How does an antibody grip a surface where positive charges sit close beside exposed hydrophobic side chains? Charged groups pay a price for leaving water, nonpolar ones gain from it, and a binder has to settle both accounts with a single shape. That is the problem posed by this largely helical site on the BRCT domain of the Pescadillo homolog from Leishmania major.

Target sequence: KVRELFRGLTFFISREVPAKHFALVINACGGRVATDYVPSNITHVVVDRPALPPGMKKHDQLEYVQPQYIFDCLNARLVLPVTGYRI

Starting antibody Fv: VH: EVQLVESGGGLVQPGGSLRLSCAASGFTFSNYYMNWVRQAPGKGLEWVGEIDTKQNDDTTHYAESVKGRFTISRDDSKNSLYLQMNSLKTEDTAVYYCARDSPGTVTEPTEDIFSGPWGQGTTVTVSS VL: DIVMTQTPLSLSVTPGQPASISCKSSQSLLLFGEFSLLNWVLQKPGQSPQRLIYEASERVSGVPDRFSGSGSGTDFTLKISRVEAEDVGVYYCMQDLSLYTFGQGTKLEIK

The predicted pose of the binder on its target:
Amino acid sequence: KVRELFRGLTFFISREVPAKHFALVINACGGRVATDYVPSNITHVVVDRPALPPGMKKHDQLEYVQPQYIFDCLNARLVLPVTGYRI
Amino acid sequence: EVQLVESGGGLVQPGGSLRLSCAASGFTFSNYYMNWVRQAPGKGLEWVGEIDTKQNDDTTHYAESVKGRFTISRDDSKNSLYLQMNSLKTEDTAVYYCARDSPGTVTEPTEDIFSGPWGQGTTVTVSS
Amino acid sequence: DIVMTQTPLSLSVTPGQPASISCKSSQSLLLFGEFSLLNWVLQKPGQSPQRLIYEASERVSGVPDRFSGSGSGTDFTLKISRVEAEDVGVYYCMQDLSLYTFGQGTKLEIK
């Protein structure tokens, strides 16, 4: 059920990612989109760069993924393994 | 309770200027894209323009009919949206509404992001 | 620009009877191949517009279930299963995939 696909997941969208459409899709799929980068409040970080943005300290418990991850999860109707989408 | 209240309308001569305001309350204004929409007397709804969130550098987009004459701005610290209208024409006569668009961030999964009021509107009359 | 075309532009309905309004977009409104970003907006006489349907078929909270939206991509329909006196007004389809554009509006009246 696509409306529950991201239930329980909270995404932070990096500045270079087009936020409006990604936030809409994540929300339509039952996920949340965080306002600020607060690692204790998020599960996934969407980054469209070869490395993390300056000032973004990596936390091992977060999943740092390419925007394509969102597309592919939706197409598959499944929260896919992050392998292959990691930053 | 989500509320949008437009103000600043009035009577102005062609070529004149007017600044409209929209006061927002009941939601996290800074998270939302915002729009101006107008309705000429007896006519349908016409989109005027959009302003993005701070995360997207408050980027604006305009309908061709107003491009170059109208400027949309926002002040997140005052929960306010603005429309500066210059070089007004008689065809700009309308009721002007501010409208909440989708958010750039979603802080709660239960938030009804599409349940948004339009304001009550403010009337602009451009007439000699 | 995405052009939205509504039919009919005027509709006169006996109370209790169904009504149907069509909206066609000049381009596909699909986002991520899944969500059609098509909205239905009602403006009752003397009132500000209000959204009834988003994402083609999702009712806004508080909208009666006699309102239903359907369609995907470019062809969309709003149906009212049993028209009531409070349903009078002008109905607009509106796309929000690329900025906003509105259809011409459909005026619903009671016979």

Every structure and every shift in binding described here is computed, and none has been checked by experiment. Residues are numbered sequentially along each chain, without an antibody numbering scheme. Each variant is built on, and compared with, the best design so far, called the working design.

Does the heavy-chain Ser102Arg variant show enhanced predicted affinity over the starting design?

Prediction: No, greatly diminished. The serine, in CDR-H3, only grazes target Lys20, and with arginine the antibody cannot be placed reliably. A long, positive side chain probably crowds this spot and repels the lysine.

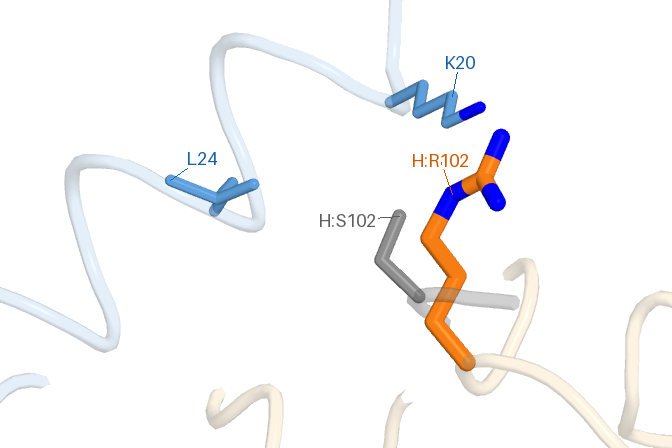
Heavy-chain Ser102Arg, overlaid on the earlier pose, with the old side chain gray, the new one orange, and target Lys20 and Leu24 blue. These views use one predicted model apiece and draw its polar contacts as dashes; the text goes by what most predictions agree on, which may be fewer bonds.

Does light-chain Leu31Val confer improved recognition of the target?

Prediction: No, recognition worsens. This CDR-L1 leucine rests against target His21 and Val25, and the variant has no dependable pose. Valine is also nonpolar, but is a carbon shorter and may fail to reach the helix.

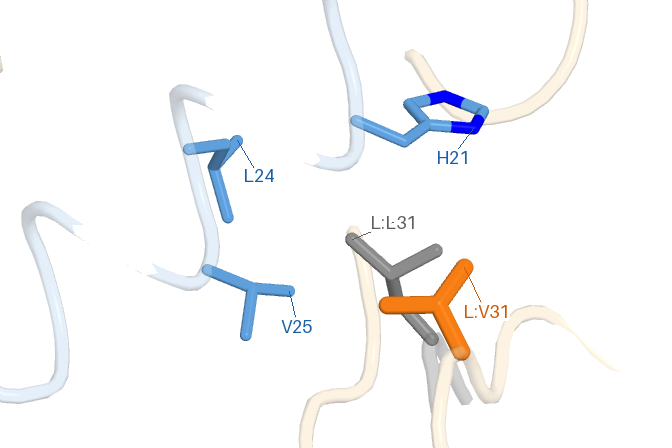
Light-chain Leu31Val beside target His21, Leu24 and Val25.

Is heavy-chain Pro109Ser positive, negative or null for predicted affinity?

Prediction: Negative, most likely. The CDR-H3 proline lies against target Arg32, whereas with serine the docking is uncertain. Losing the ring plausibly costs both a packing surface and a restraint on the loop.

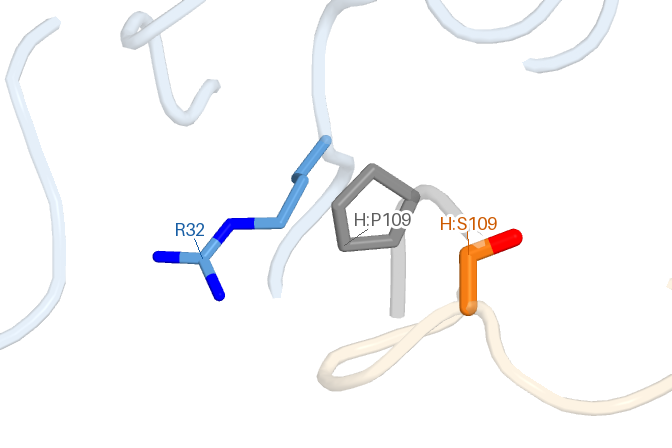
Heavy-chain Pro109Ser next to target Arg32.

Does the light-chain Phe32Leu variant show enhanced computed affinity?

Prediction: No, diminished. The CDR-L1 phenylalanine nestles among target Phe22, Val25, Ile70, Phe71 and Leu74. No trustworthy complex emerges with leucine, which suggests that this hydrophobic patch needs the breadth of the ring.

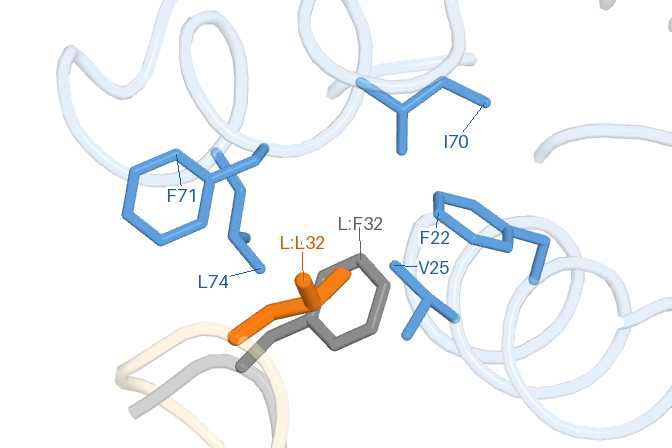
Light-chain Phe32Leu among target Phe22, Val25, Ile70, Phe71 and Leu74.

Does heavy-chain Glu50Gln improve recognition of the target?

Prediction: No, recognition worsens. The CDR-H2 glutamate forms a salt bridge with target Lys20, and the variant's placement is unresolved. Glutamine has nearly the same shape, so the missing charge is the likely cause.

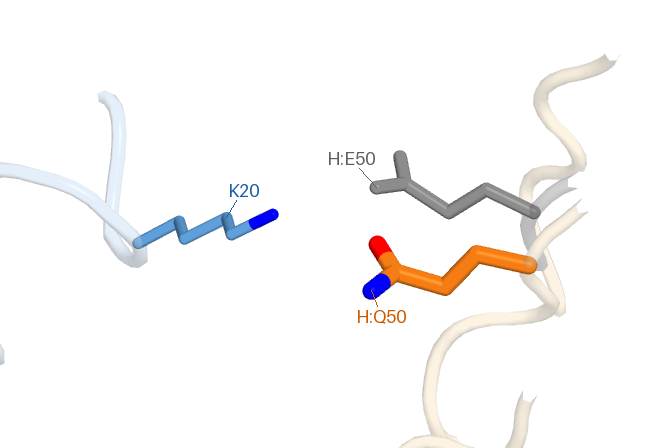
Heavy-chain Glu50Gln, overlaid on the earlier pose, with target Lys20.

How does heavy-chain Thr110Asn rate for predicted affinity?

Prediction: Positive, most likely. The threonine has no lasting contact, while the asparagine residue makes a backbone hydrogen bond to target Asn27. Nearby, heavy-chain Val106 gains packing against target Arg32 and heavy-chain Pro109 against target Gly31, although heavy-chain Thr105 leaves target Ala34. Asparagine tolerates backbone shapes that threonine resists, which may let CDR-H3 settle closer. This variant becomes the working design.

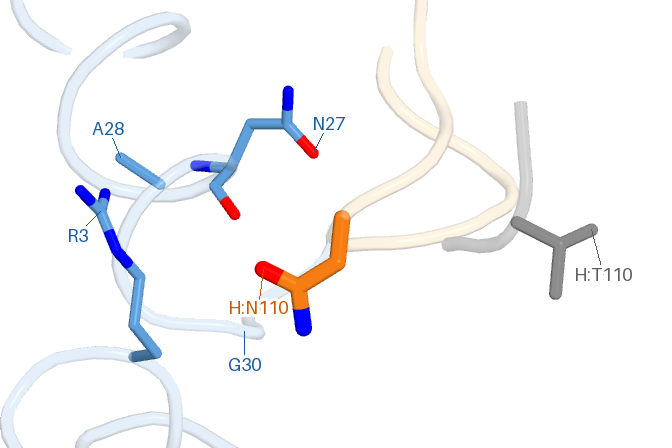
Heavy-chain Thr110Asn near target Arg3, Asn27, Ala28 and Gly30, with the old binder overlaid on the new pose.

Does heavy-chain Tyr33Gln/Glu108Asp/Pro109His with light-chain Glu55Ile show enhanced predicted affinity over the working design?

Prediction: No, sharply diminished. On the heavy chain, Gln33 only skims target Lys20, where tyrosine packed; Asp108 loses an already faint contact; and His109 trades proline's fit along target Gly30 to Arg32 for a brush with target Asn27. Light-chain Ile55 meets target Leu24 but gives up a salt bridge to target Arg3. The antibody shifts, also parting heavy-chain Glu50 from target Lys20 and heavy-chain Thr105 from target Thr35. No single swap can be assigned the blame.

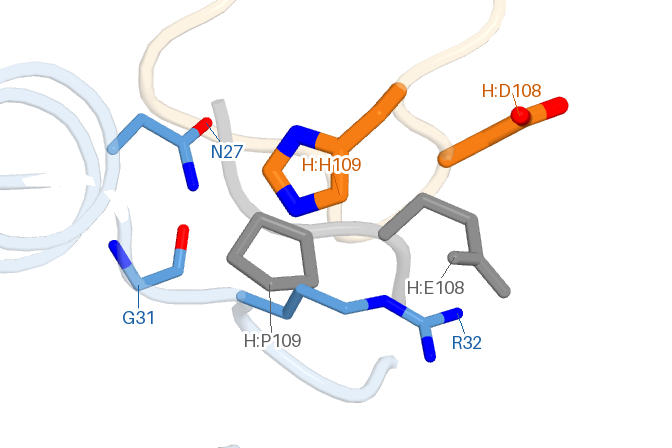
Heavy-chain Glu108Asp/Pro109His near target Asn27, Gly31 and Arg32, with the old binder overlaid on the new pose.

Does heavy-chain Asp101Ser/Pro103Met with light-chain Phe32Leu/Glu55Tyr confer improved recognition?

Prediction: No, recognition worsens greatly. The swaps remove the acids paired with target Lys20 and Arg3, the ring in the hydrophobic patch, and a proline that grazes target Ala23. No reliable pose remains. Light-chain Phe32Leu is unfavorable alone, and the lost salt bridges probably add to the cost.

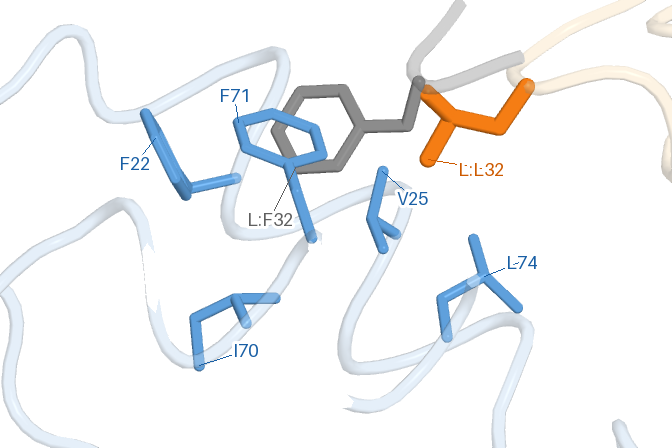
Light-chain Phe32Leu in this variant, with target Phe22, Val25, Ile70, Phe71 and Leu74.

Is light-chain Glu58Arg positive, negative or null for computed affinity?

Prediction: Negative, most likely. A salt bridge between CDR-L2 and target Arg3 gives way to neighboring positive charges, which presumably repel. Heavy-chain Pro109 also loses target Gly31, while heavy-chain Thr105 regains target Ala34.

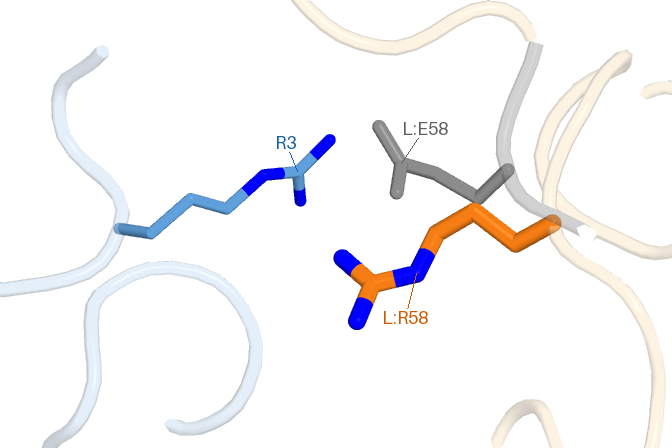
Light-chain Glu58Arg beside target Arg3.

Does heavy-chain Asn56Arg/Ser102Thr/Thr105Val with light-chain Glu58Arg show enhanced predicted affinity?

Prediction: Yes, enhanced. Where asparagine hardly reaches target Arg15, heavy-chain Arg56 in CDR-H2 hydrogen-bonds to the backbone of target Ile13, Arg15 and Val17, and lies against target Arg15 and Ala19. Arginine's hydrogen-bond donors suit exposed carbonyls, even on a positive surface. Heavy-chain Thr102 picks up packing against target Leu24, and heavy-chain Val105 stays on target Thr35 without the former hydrogen bond.

Light-chain Arg58 now touches target Arg3 but still faces its like charge. Because that swap is unfavorable alone, the gain probably comes from the heavy-chain swaps, though none is isolated. All four carry forward into the working design.

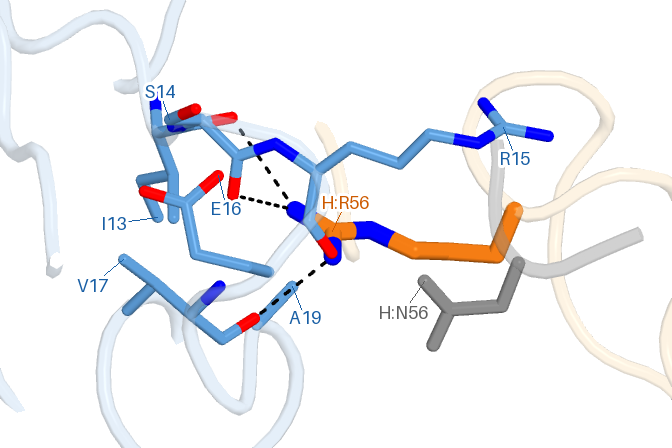
Heavy-chain Asn56Arg with target Ile13 through Val17 and Ala19.

Does heavy-chain Asp57Tyr confer improved recognition of the target?

Prediction: No, recognition worsens markedly. Tyrosine can lean on target Arg15, but cannot replace the aspartate's salt bridge. Heavy-chain Arg56 loses its bond to target Val17, and heavy-chain Val106 its packing on target Arg32 and Val33. A new hydrogen bond from light-chain Tyr100 to target Lys20 appears too little to compensate.

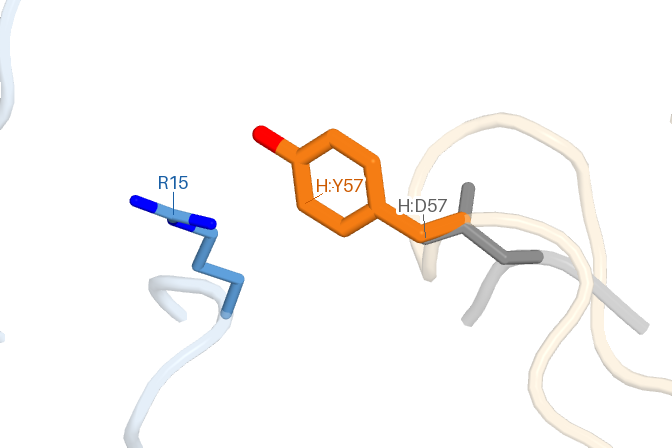
Heavy-chain Asp57Tyr next to target Arg15.

How does heavy-chain Tyr33Asp rate for predicted affinity?

Prediction: Strongly negative, most likely. An acid near target Lys20 sounds attractive, but this short CDR-H1 aspartate scarcely reaches the lysine against which the ring packs. Light-chain Tyr100 gains a bond to that lysine, yet CDR-H3 loses backbone hydrogen bonds to target Asn27 and Arg32 and packing on target Gly31. The ring may help seat the wider interface.

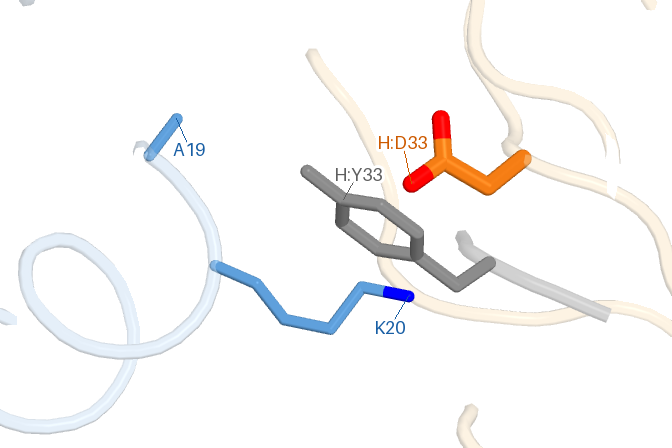
Heavy-chain Tyr33Asp with target Ala19 and Lys20.

Does the heavy-chain Val106Leu variant show enhanced modelled affinity?

Prediction: No, greatly diminished. Leucine keeps the backbone-to-backbone hydrogen bond with target Val33 and the contact with target Asn27, but loses valine's packing against target Arg32 and Val33. Valine branches close to the backbone and favors an extended chain, which probably suits this snug pairing.

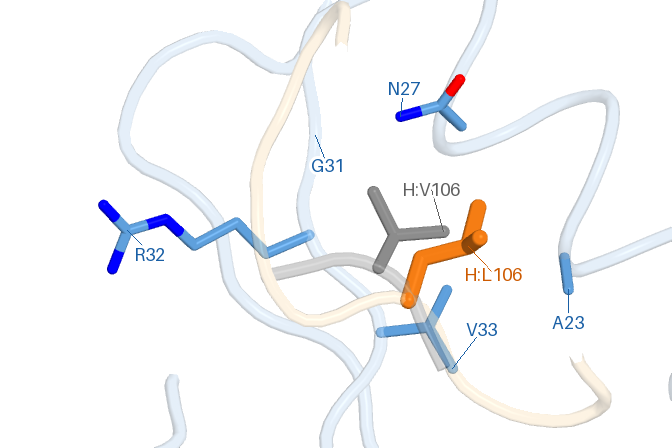
Heavy-chain Val106Leu among target Ala23, Asn27, Gly31, Arg32 and Val33.

Does heavy-chain Val105Ile with light-chain Leu31Thr/Phe32Val/Phe35Gly improve recognition?

Prediction: No, recognition worsens severely. The original CDR-L1 side chains cover the target's helices, with light-chain Phe35 touching target Arg3, Val25, Ala28, Cys29 and Leu74. The variant cannot be docked with confidence, plausibly because so much nonpolar surface is gone. The effect of the heavy-chain swap, beside target Thr35, cannot be separated out.

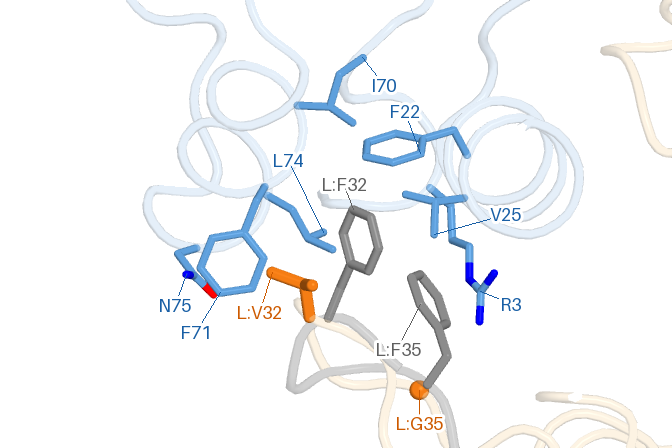
Light-chain Phe32Val/Phe35Gly, overlaid on the earlier pose, with target residues including Phe22, Val25, Phe71 and Leu74.

Is light-chain Glu34Tyr positive, negative or null for predicted affinity?

Prediction: Positive, most likely. The CDR-L1 glutamate touches target Leu74 and forms a salt bridge with target Arg77. Tyrosine packs against both and also reaches target Val2. At the rim of the hydrophobic patch, a broad ring may be worth more than an ion pair competing with water. The swap joins the working design.

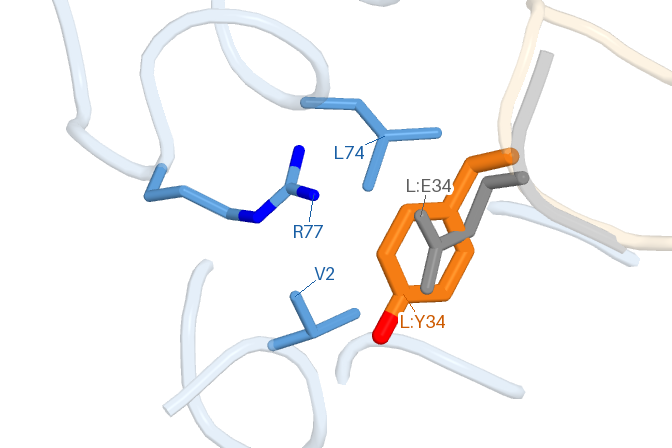
Light-chain Glu34Tyr with target Val2, Leu74 and Arg77.

Does the heavy-chain Asp101Ile variant show enhanced computed affinity?

Prediction: No, much diminished. The CDR-H3 aspartate pairs with target Lys20, while isoleucine finds no steady partner. Heavy-chain Tyr33 loses its bond to that lysine's backbone, and heavy-chain Val106 loses packing too. Heavy-chain Thr102 and light-chain Tyr100 gain contact with the lysine, but neither offers the negative charge it seems to need.

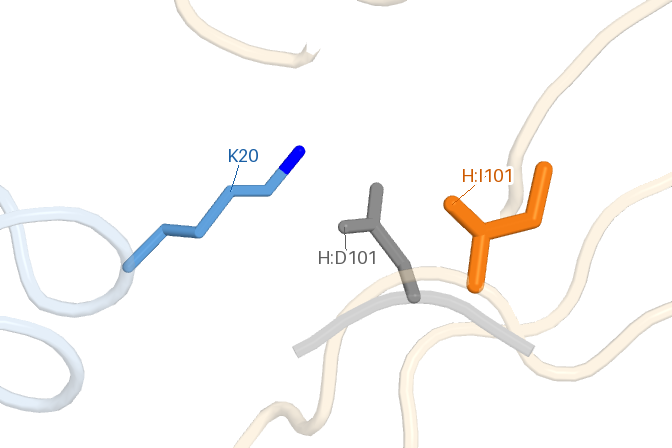
Heavy-chain Asp101Ile beside target Lys20.

Does heavy-chain Val105Leu confer improved recognition of the target?

Prediction: No, recognition worsens greatly. Both side chains rest on target Thr35, so the local contact does not explain the result. Elsewhere, light-chain Phe35 gains target Cys29, but heavy-chain Val106 loses packing on target Arg32 and Val33, and heavy-chain Tyr33 its bond to the backbone of target Lys20. Leucine may disturb how CDR-H3 lies.

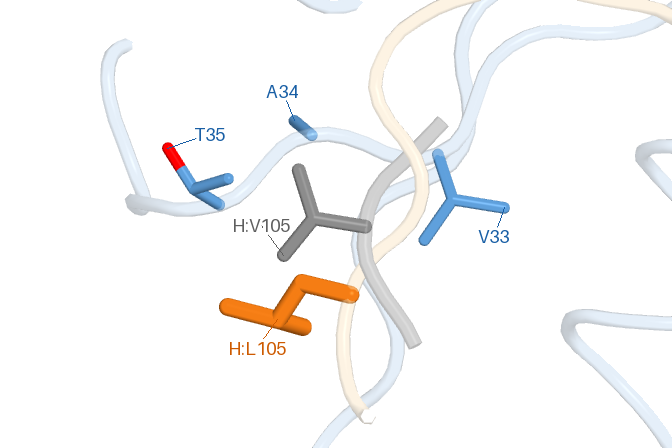
Heavy-chain Val105Leu with target Val33, Ala34 and Thr35.

How does heavy-chain Ile113Gln with light-chain Phe32His/Phe35Val/Leu37Val rate for predicted affinity?

Prediction: Strongly negative, most likely. Histidine puts a polar ring at the position facing the hydrophobic patch, while the valines shorten side chains that cover target Leu24, Val25, Ala28 and Leu74. The heavy-chain isoleucine only brushes target Asn27. No credible pose results, and lost light-chain packing is the likeliest reason, although the swaps are not tested separately.

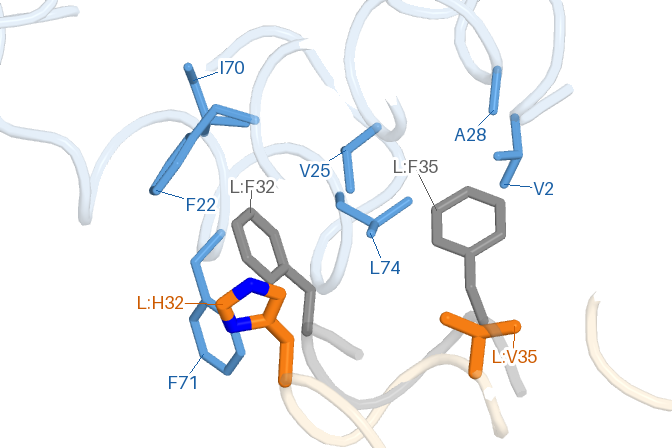
Light-chain Phe32His/Phe35Val, overlaid on the earlier pose, with target residues including Phe22, Val25, Ala28 and Leu74.

The best design overall carries heavy-chain Asn56Arg/Ser102Thr/Thr105Val/Thr110Asn and light-chain Glu34Tyr/Glu58Arg. Its interface is modelled with confidence, and it is predicted to bind far better than the start.

Final sequence: VH: EVQLVESGGGLVQPGGSLRLSCAASGFTFSNYYMNWVRQAPGKGLEWVGEIDTKQRDDTTHYAESVKGRFTISRDDSKNSLYLQMNSLKTEDTAVYYCARDTPGVVTEPNEDIFSGPWGQGTTVTVSS VL: DIVMTQTPLSLSVTPGQPASISCKSSQSLLLFGYFSLLNWVLQKPGQSPQRLIYEASRRVSGVPDRFSGSGSGTDFTLKISRVEAEDVGVYYCMQDLSLYTFGQGTKLEIK

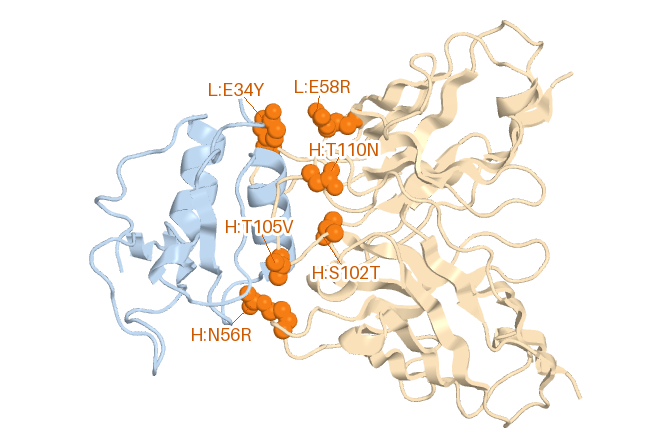
The whole final complex, with the target pale blue, the binder pale orange, and side chains that differ from the start as orange spheres.

What, then, does this target want from a binder? Around target Lys20, the predictions favor acids at heavy-chain 50 and 101, with tyrosine at heavy-chain 33 alongside. At target Arg15 they favor aspartate at heavy-chain 57. Arginine at heavy-chain 56 bonds to the adjacent target backbone, though its benefit is seen only together with other swaps.

Over the target's helices, the predictions favor full-sized hydrophobic side chains: light-chain Leu31 and Phe32, Tyr34 at the rim, and probably Phe35 and Leu37, which are changed only in combinations. Along target Asn27 to Thr35, they favor a closely fitted CDR-H3, with heavy-chain Val105, Val106, Pro109 and Asn110 supplying packing and backbone hydrogen bonds.

They weigh against shrinking the light-chain hydrophobic residues, lengthening those heavy-chain valines to leucine, removing the acids that face target Lys20 and Arg15, and placing arginine at heavy-chain 102. Near target Arg3 they prefer glutamate at light-chain 58 when that position is changed alone, so the arginine retained there may be a cost that its companion swaps outweigh.